How does a small helical protein hold on to a surface crowded with charge? This site on a bacterial DUF211 domain-containing protein mixes acidic side chains with a few basic ones and small patches of alanine and glycine. A binder must make up for the water it displaces from the charged groups while fitting the nonpolar surface between them.

Target sequence: MNIRRMQLDVDKAITRPDLLELAAAINDVSGVEALNITVAEIDLETVGLEVTVEGKSIDAAQLIRQIEKAGAAVHSIDELVVGDRIIERVPRTR

Starting minibinder, 72 residues: QDGLSEAESQALIRYYVDLGLALMERANAAERKRIIERIAAQIPYGKVRKIVGRRLRVAAVDMNNEDRARRQ

The predicted pose of the binder on its target:
């Protein structure tokens, strides 16, 4: 299965890891060509992150292991894009 | 809002987090995941449940990493 994009809901403590440390860990994962980390929620002791990775064949098991090894917790996979062609999310209209 | 004051919310968060930390201390990784789920199920207040869940998930990752380091 060639994973092209994953979006993860990731939790971390405010104090660690910092975003650059987490980004370095993710950047080393096989198949990751680009990444984005966006802060979604903050409380007194923790931060909720949206982590997006893109590539041609992302090693998802290694990705989750590297995030957890860095000290962050993967809560859920919120988007998964697989295949030789990317099907983009259709924008919602209001 | 859940009908709780800020002080009440923080007291409940502390209570459930301390409970979860104590239960997870001697557990393995699979048990820790189940402990977090059981504690979250006991919390009737959505905001409290969300914050407790996040704090316990982060703590569980730290404990899992510490356990792994000791085995090596």
């Amino acid at each position: 299965m060639n994973i092209r994009r994953m979006q993860l809901d990731v939790d971390k403590a405010i104090t660690r890891p910092d975003l650059l440390e987490l980004a370095a860990a993710i950047n080393d994962v096989s198949g990751v060509e680009a990444l984005n980390i966006t802060v979604a929620e903050i409380d007194l002791e923790t931060v909720g992150l949206e982590v997006t990775v893109e590539g041609k064949s992302i090693d998802a098991a290694q990705l989750i292991r590297q995030i957890e090894k860095a000290g962050a917790a993967v809560h859920s996979i919120d988007e998964l894009v697989v295949g030789d062609r990317i099907i983009e999310r259709v924008p919602r209209t209001r | 809002q859940d009908g709780l004051s800020e002080a009440e919310s923080q007291a409940l968060i502390r209570y459930y987090v301390d409970l979860g930390l104590a239960l997870m201390e001697r557990a393995n990784a699979a048990e820790r995941k189940r402990i977090i789920e059981r504690i979250a199920a006991q919390i009737p207040y959505g905001k409290v449940r969300k914050i407790v869940g996040r704090r316990l998930r982060v703590a569980a990752v730290d404990m899992n990493n510490e356990d792994r380091a000791r085995r090596q």

Every effect described here rests on a computed rating of a predicted interface, so neither structures nor outcomes are measured. The binder meets the target mainly through its third helix, where mutations lie unless noted. Each variant is made from the incumbent, the best design so far, and compared with it.

## Variant 1: Q10→Y + V61→H

Binder Q10, in helix 1, grazes target L44, while V61 rests against target E68, G71, A72 and A73. The pair is predicted to be very damaging, and no reliable binding pose emerges. A larger, polar histidine may fit poorly against that patch, although the tyrosine could also contribute.

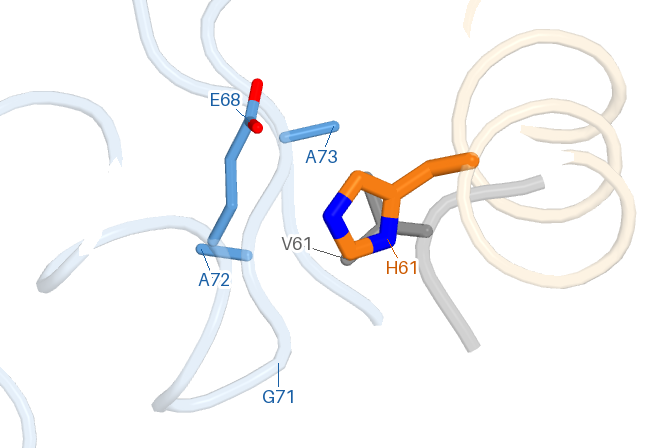
V61→H beside target E68, G71, A72 and A73, with the old side chain gray, the new one orange and target residues blue. Dashes in these pictures mark polar contacts in a single prediction; the text goes by what most predictions agree on, which may be fewer bonds.

## Variant 2: K50→H + R55→K + R57→M

All three original residues form salt bridges: K50 with target E41, R55 with target D43 and E45, and R57 with target D11. This variant scores far below the incumbent and cannot be placed with confidence. Methionine is neutral and histidine mostly so, which suggests that too much positive charge is lost opposite the acidic strands.

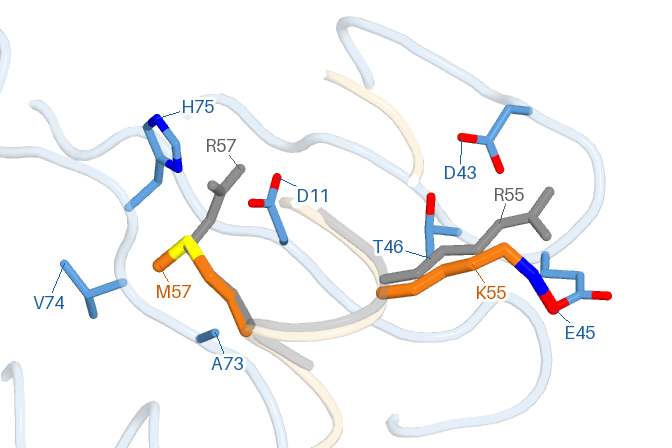
R55→K and R57→M near target D11, D43, E45 and H75.

## Variant 3: R57→K + V58→Y + D62→L

Binder R57 pairs with target D11 and leans on H75, V58 covers target D11, K12 and A13, and D62 pairs with target R16. Predicted binding is sharply reduced. With no dependable pose, the removal of an acid cannot be separated from the two changes in shape.

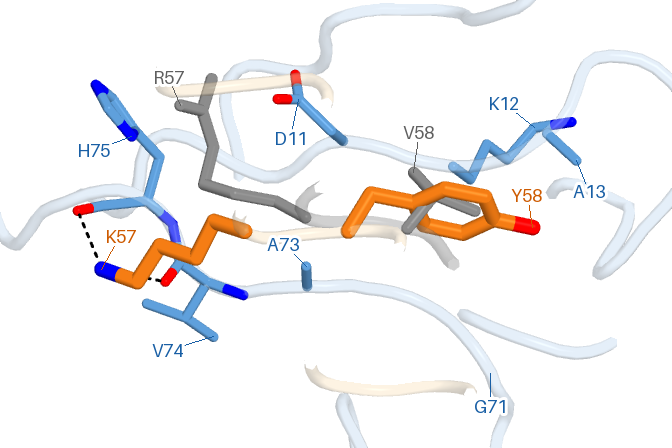
V58→Y and R57→K with target D11, K12, A13 and H75.

## Variant 4: K47→R + R54→K

Binder K47 has no lasting target contact, whereas R54 lies against target D11 and T46 and bridges to E41 and D43. The variant is predicted to bind more tightly and becomes the incumbent. K54 keeps the packing but pairs with D11, R47 makes no steady contact, and binder R55 leaves target T46. These contacts do not clearly explain the gain.

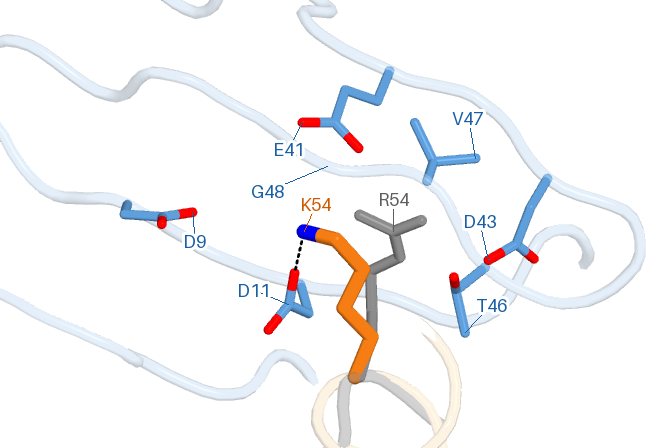
R54→K among target D11, E41, D43 and T46.

## Variant 5: K50→R + V58→F

Binder K50 pairs with target E41, and V58 sits over target D11, K12 and A13. Together the mutations are predicted to be very harmful, leaving no credible pose. Both add bulk, which may disturb the fit in this background, but neither is tested alone.

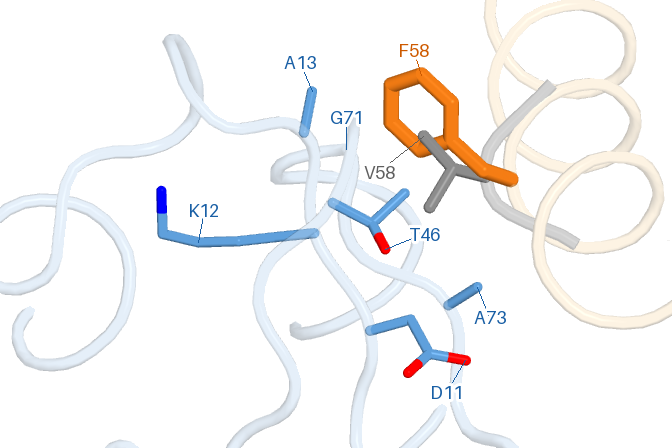
V58→F beside target D11, K12, A13 and T46.

## Variant 6: K54→G + R55→T

Binder K54 forms a salt bridge with target D11, and R55 forms one with target E45. The variant scores below the incumbent. G54 only brushes target D11 and T46, T55 hydrogen-bonds to E45, and binder K50 and I51 gain packing. That probably fails to repay the lost lysine contacts and glycine's tendency to loosen a helix.

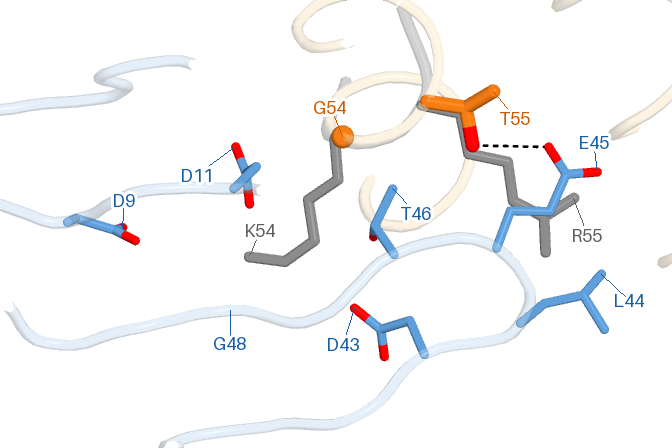
K54→G and R55→T near target D11, E45 and T46.

## Variant 7: K54→N + V58→Y + N65→L

Binder K54 and V58 both touch target D11, while N65 hydrogen-bonds to the backbone of target E68. Much weaker binding is predicted, with no trustworthy pose. Asparagine cannot form a salt bridge and leucine's side chain cannot donate a hydrogen bond, so two separate attachments may go at once.

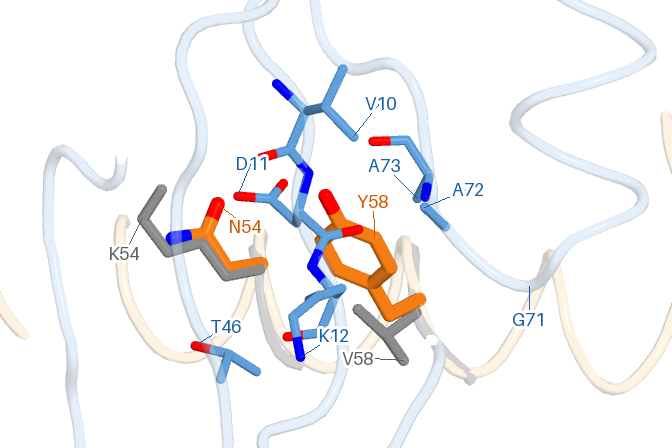
V58→Y and K54→N, overlaid on the earlier design's pose, near target D11, K12 and T46.

## Variant 8: K54→G + R55→K + D62→P

The outgoing residues pair with target D11, E45 and R16, respectively. This combination is predicted to be severely damaging, and the binder's placement becomes uncertain. Glycine and proline both disfavor helices, so the binding helix itself may suffer, beyond losing two charges.

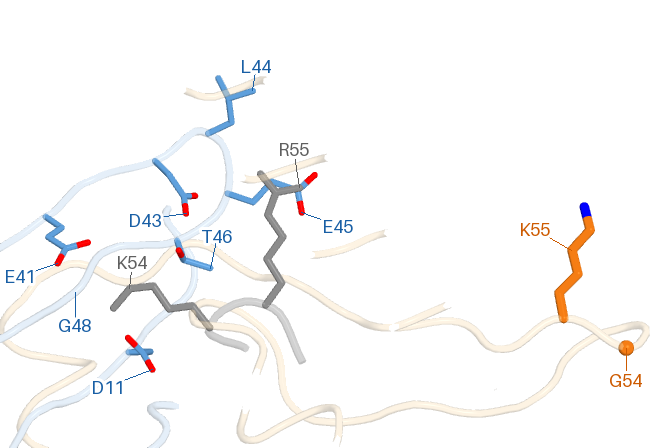
K54→G and R55→K, overlaid on the earlier design's pose, near target D11, E45 and T46.

## Variant 9: V58→A + D62→T + N65→Y

Binder V58 contacts target D11 through A13, D62 pairs with target R16, and N65 reaches the backbone of target E68. The result scores far below the incumbent, without a reliable pose. Reduced packing from alanine and the loss of polar partners are both plausible causes.

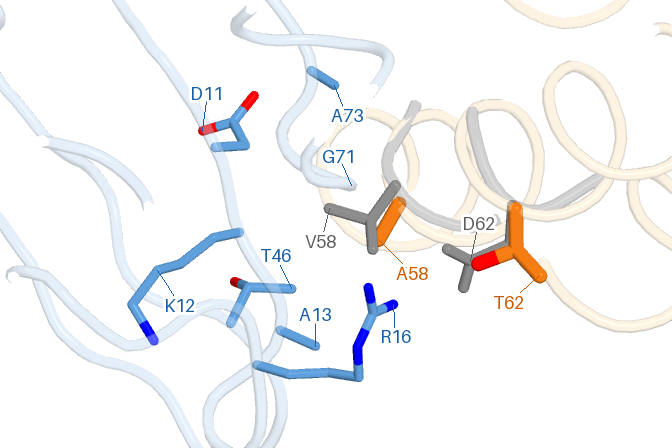
V58→A and D62→T, overlaid on the earlier design's pose, with target K12, A13 and R16.

## Variant 10: K54→G + R55→H

These mutations replace the binder's partners for target D11 and E45. Predicted binding is greatly reduced. H55 touches and hydrogen-bonds to E45, but G54 hardly reaches the target and binder V58 loses target A13. Only position 55 differs from variant 6, so histidine appears less suitable than threonine beside this glycine.

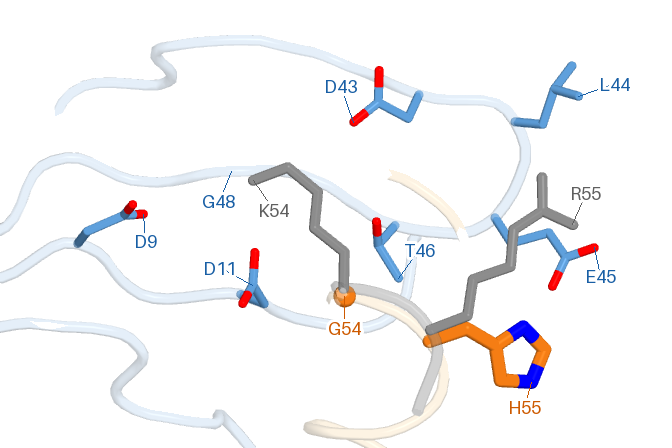
K54→G and R55→H beside target D11, E45 and T46.

## Variant 11: R34→E + K54→R

Binder R34, in helix 2, has no persistent target contact, and K54 engages target D11 and T46. Predicted binding is essentially unchanged, so the incumbent stays. R54 bridges to target D11, E41 and D43 and hydrogen-bonds to T46, showing that a richer network need not mean a better design. Unless R34→E masks a difference, either long basic residue seems to serve.

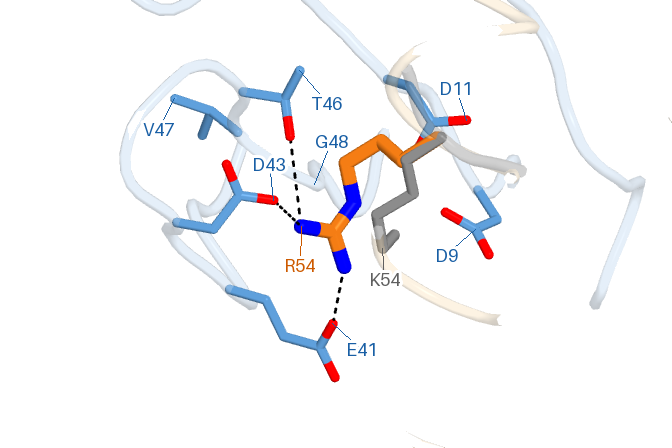
K54→R among target D11, E41, D43 and T46.

## Variant 12: K50→H + V61→W

Binder K50 pairs with target E41, and V61 nestles against target E68 and G71 through A73. The change is predicted to be highly harmful, and no convincing pose results. As in variant 1, a ring may be too large at position 61, though the weakened charge at 50 could also matter.

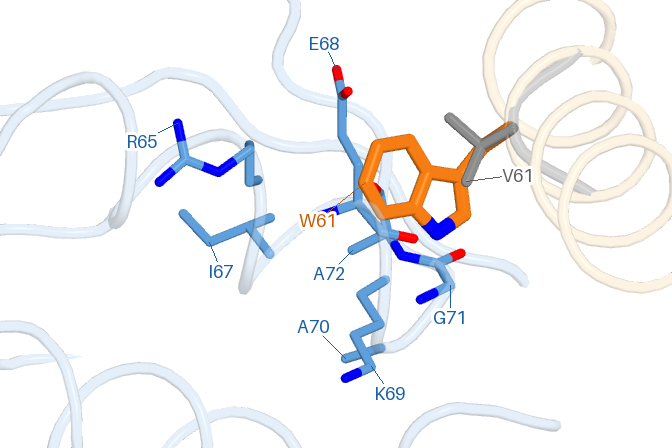
V61→W, overlaid on the earlier design's pose, near target E68, G71 and A72.

## Variant 13: K50→Y + R55→Q

Binder K50 and R55 make salt bridges with target E41 and E45. This variant is predicted to bind more weakly. Y50 lies against E41 and hydrogen-bonds to it, while Q55 touches target E45 and T46. Neutral contacts may not compensate for removing both charges together.

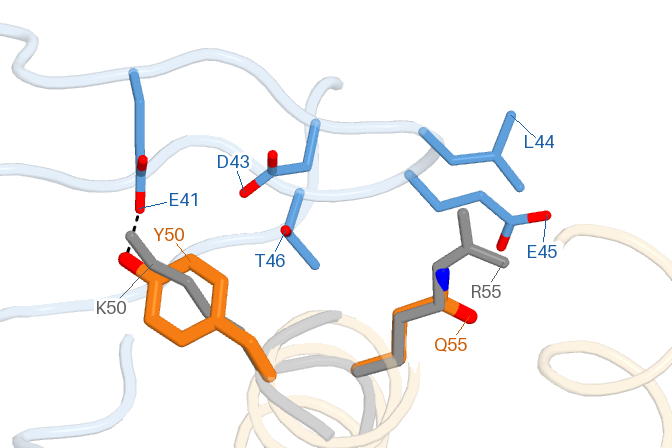
R55→Q and K50→Y with target E41, E45 and T46.

## Variant 14: R55→I + D62→E

Binder R55 both lies along and pairs with target E45, and D62 pairs with target R16. Predicted binding is improved, and both mutations are carried forward. I55 keeps the packing against E45, while E62 just skims target A13. Elsewhere, binder I13 meets target L44, and binder I51 and K54 meet target D43. Better packing may outweigh the lost salt bridges; evidently position 55 need not be charged.

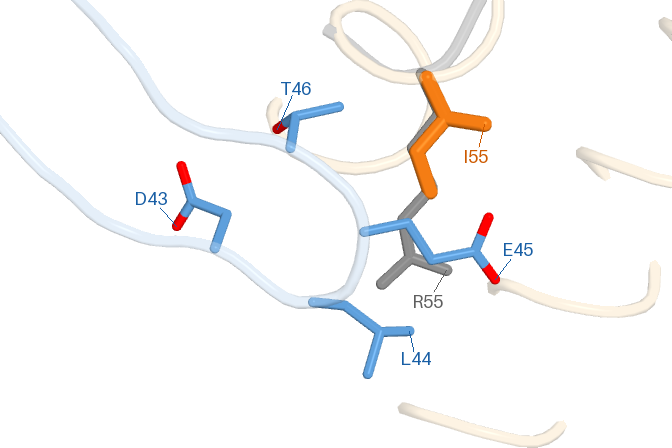
R55→I beside target D43, L44, E45 and T46.

## Variant 15: L19→R + I36→T + V58→F

Binder L19 in helix 1 and I36 in helix 2 lack steady target contacts, while V58 covers target D11, K12 and A13. The trio is predicted to be advantageous and gives the new incumbent. R19 and T36 also lack steady contacts, but F58 extends its reach to target T46. Binder Q10 and I51 gain target L44, and R47 pairs with target D43, while the binder-to-target contacts I13–L44, K54–D43 and I55–E45 lapse.

Broader packing by the ring is a plausible reason, though it is not isolated. The same phenylalanine appears in variant 5, so the accompanying residues seem to matter greatly.

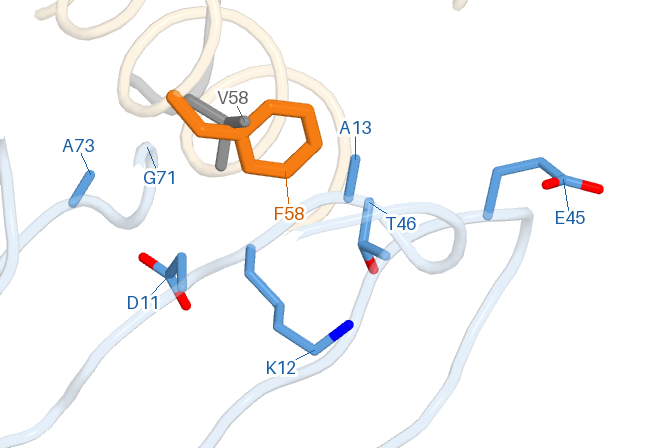
V58→F against target D11, K12, A13 and T46.

## Variant 16: I51→V + K54→L

Binder I51 rests on target D43 and L44, while K54 touches target D11 and T46 and now pairs with E41. The variant scores far below the incumbent and has no dependable pose. Leucine probably leaves nearby acids without a partner, and the shorter valine may also give up packing.

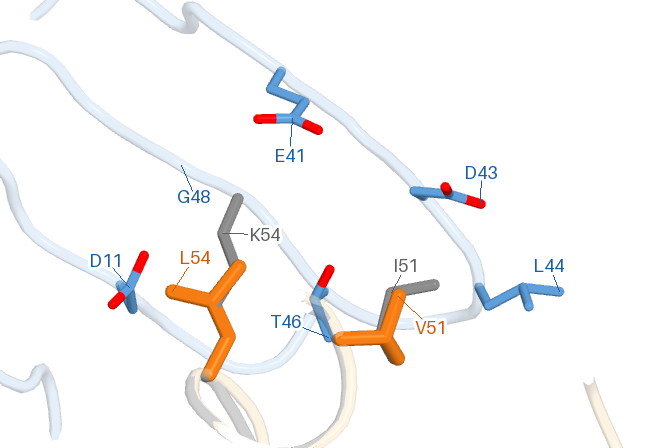
K54→L and I51→V, overlaid on the earlier design's pose, near target D11, E41, D43 and L44.

## What this target wants

The best design is variant 15, which scores far above the start and has a confidently predicted interface. It carries L19→R + I36→T + K47→R + R54→K + R55→I + V58→F + D62→E.

Final sequence: QDGLSEAESQALIRYYVDRGLALMERANAAERKRITERIAAQIPYGRVRKIVGKILRFAAVEMNNEDRARRQ

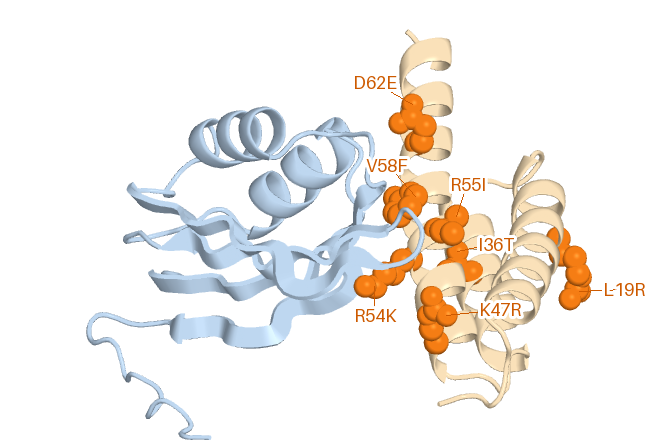
The final complex, with the target pale blue, the binder pale orange and side chains that differ from the start as orange spheres.

The predictions favor a helix that offers long basic side chains to the target's acids: R47 to D43, K50 and K54 to E41, and R57 to D11. Between them, they favor nonpolar packing, with I51 on target D43 and L44, I55 now on T46, and F58 across D11 to A13 and T46. A compact V61 suits the target's glycine and alanine patch. At the edges of the final model, binder E62 pairs with target R16, N65 hydrogen-bonds to the backbone of target E68 and K69, and Q10 rests on target L44.

The predictions disfavor designs with uncharged residues at binder position 54, replacements for K50, R57 or N65, rings at 61, or glycine or proline within the contacting stretch of helix. Because every variant combines mutations, these preferences describe residues in context and are less certain for any position alone.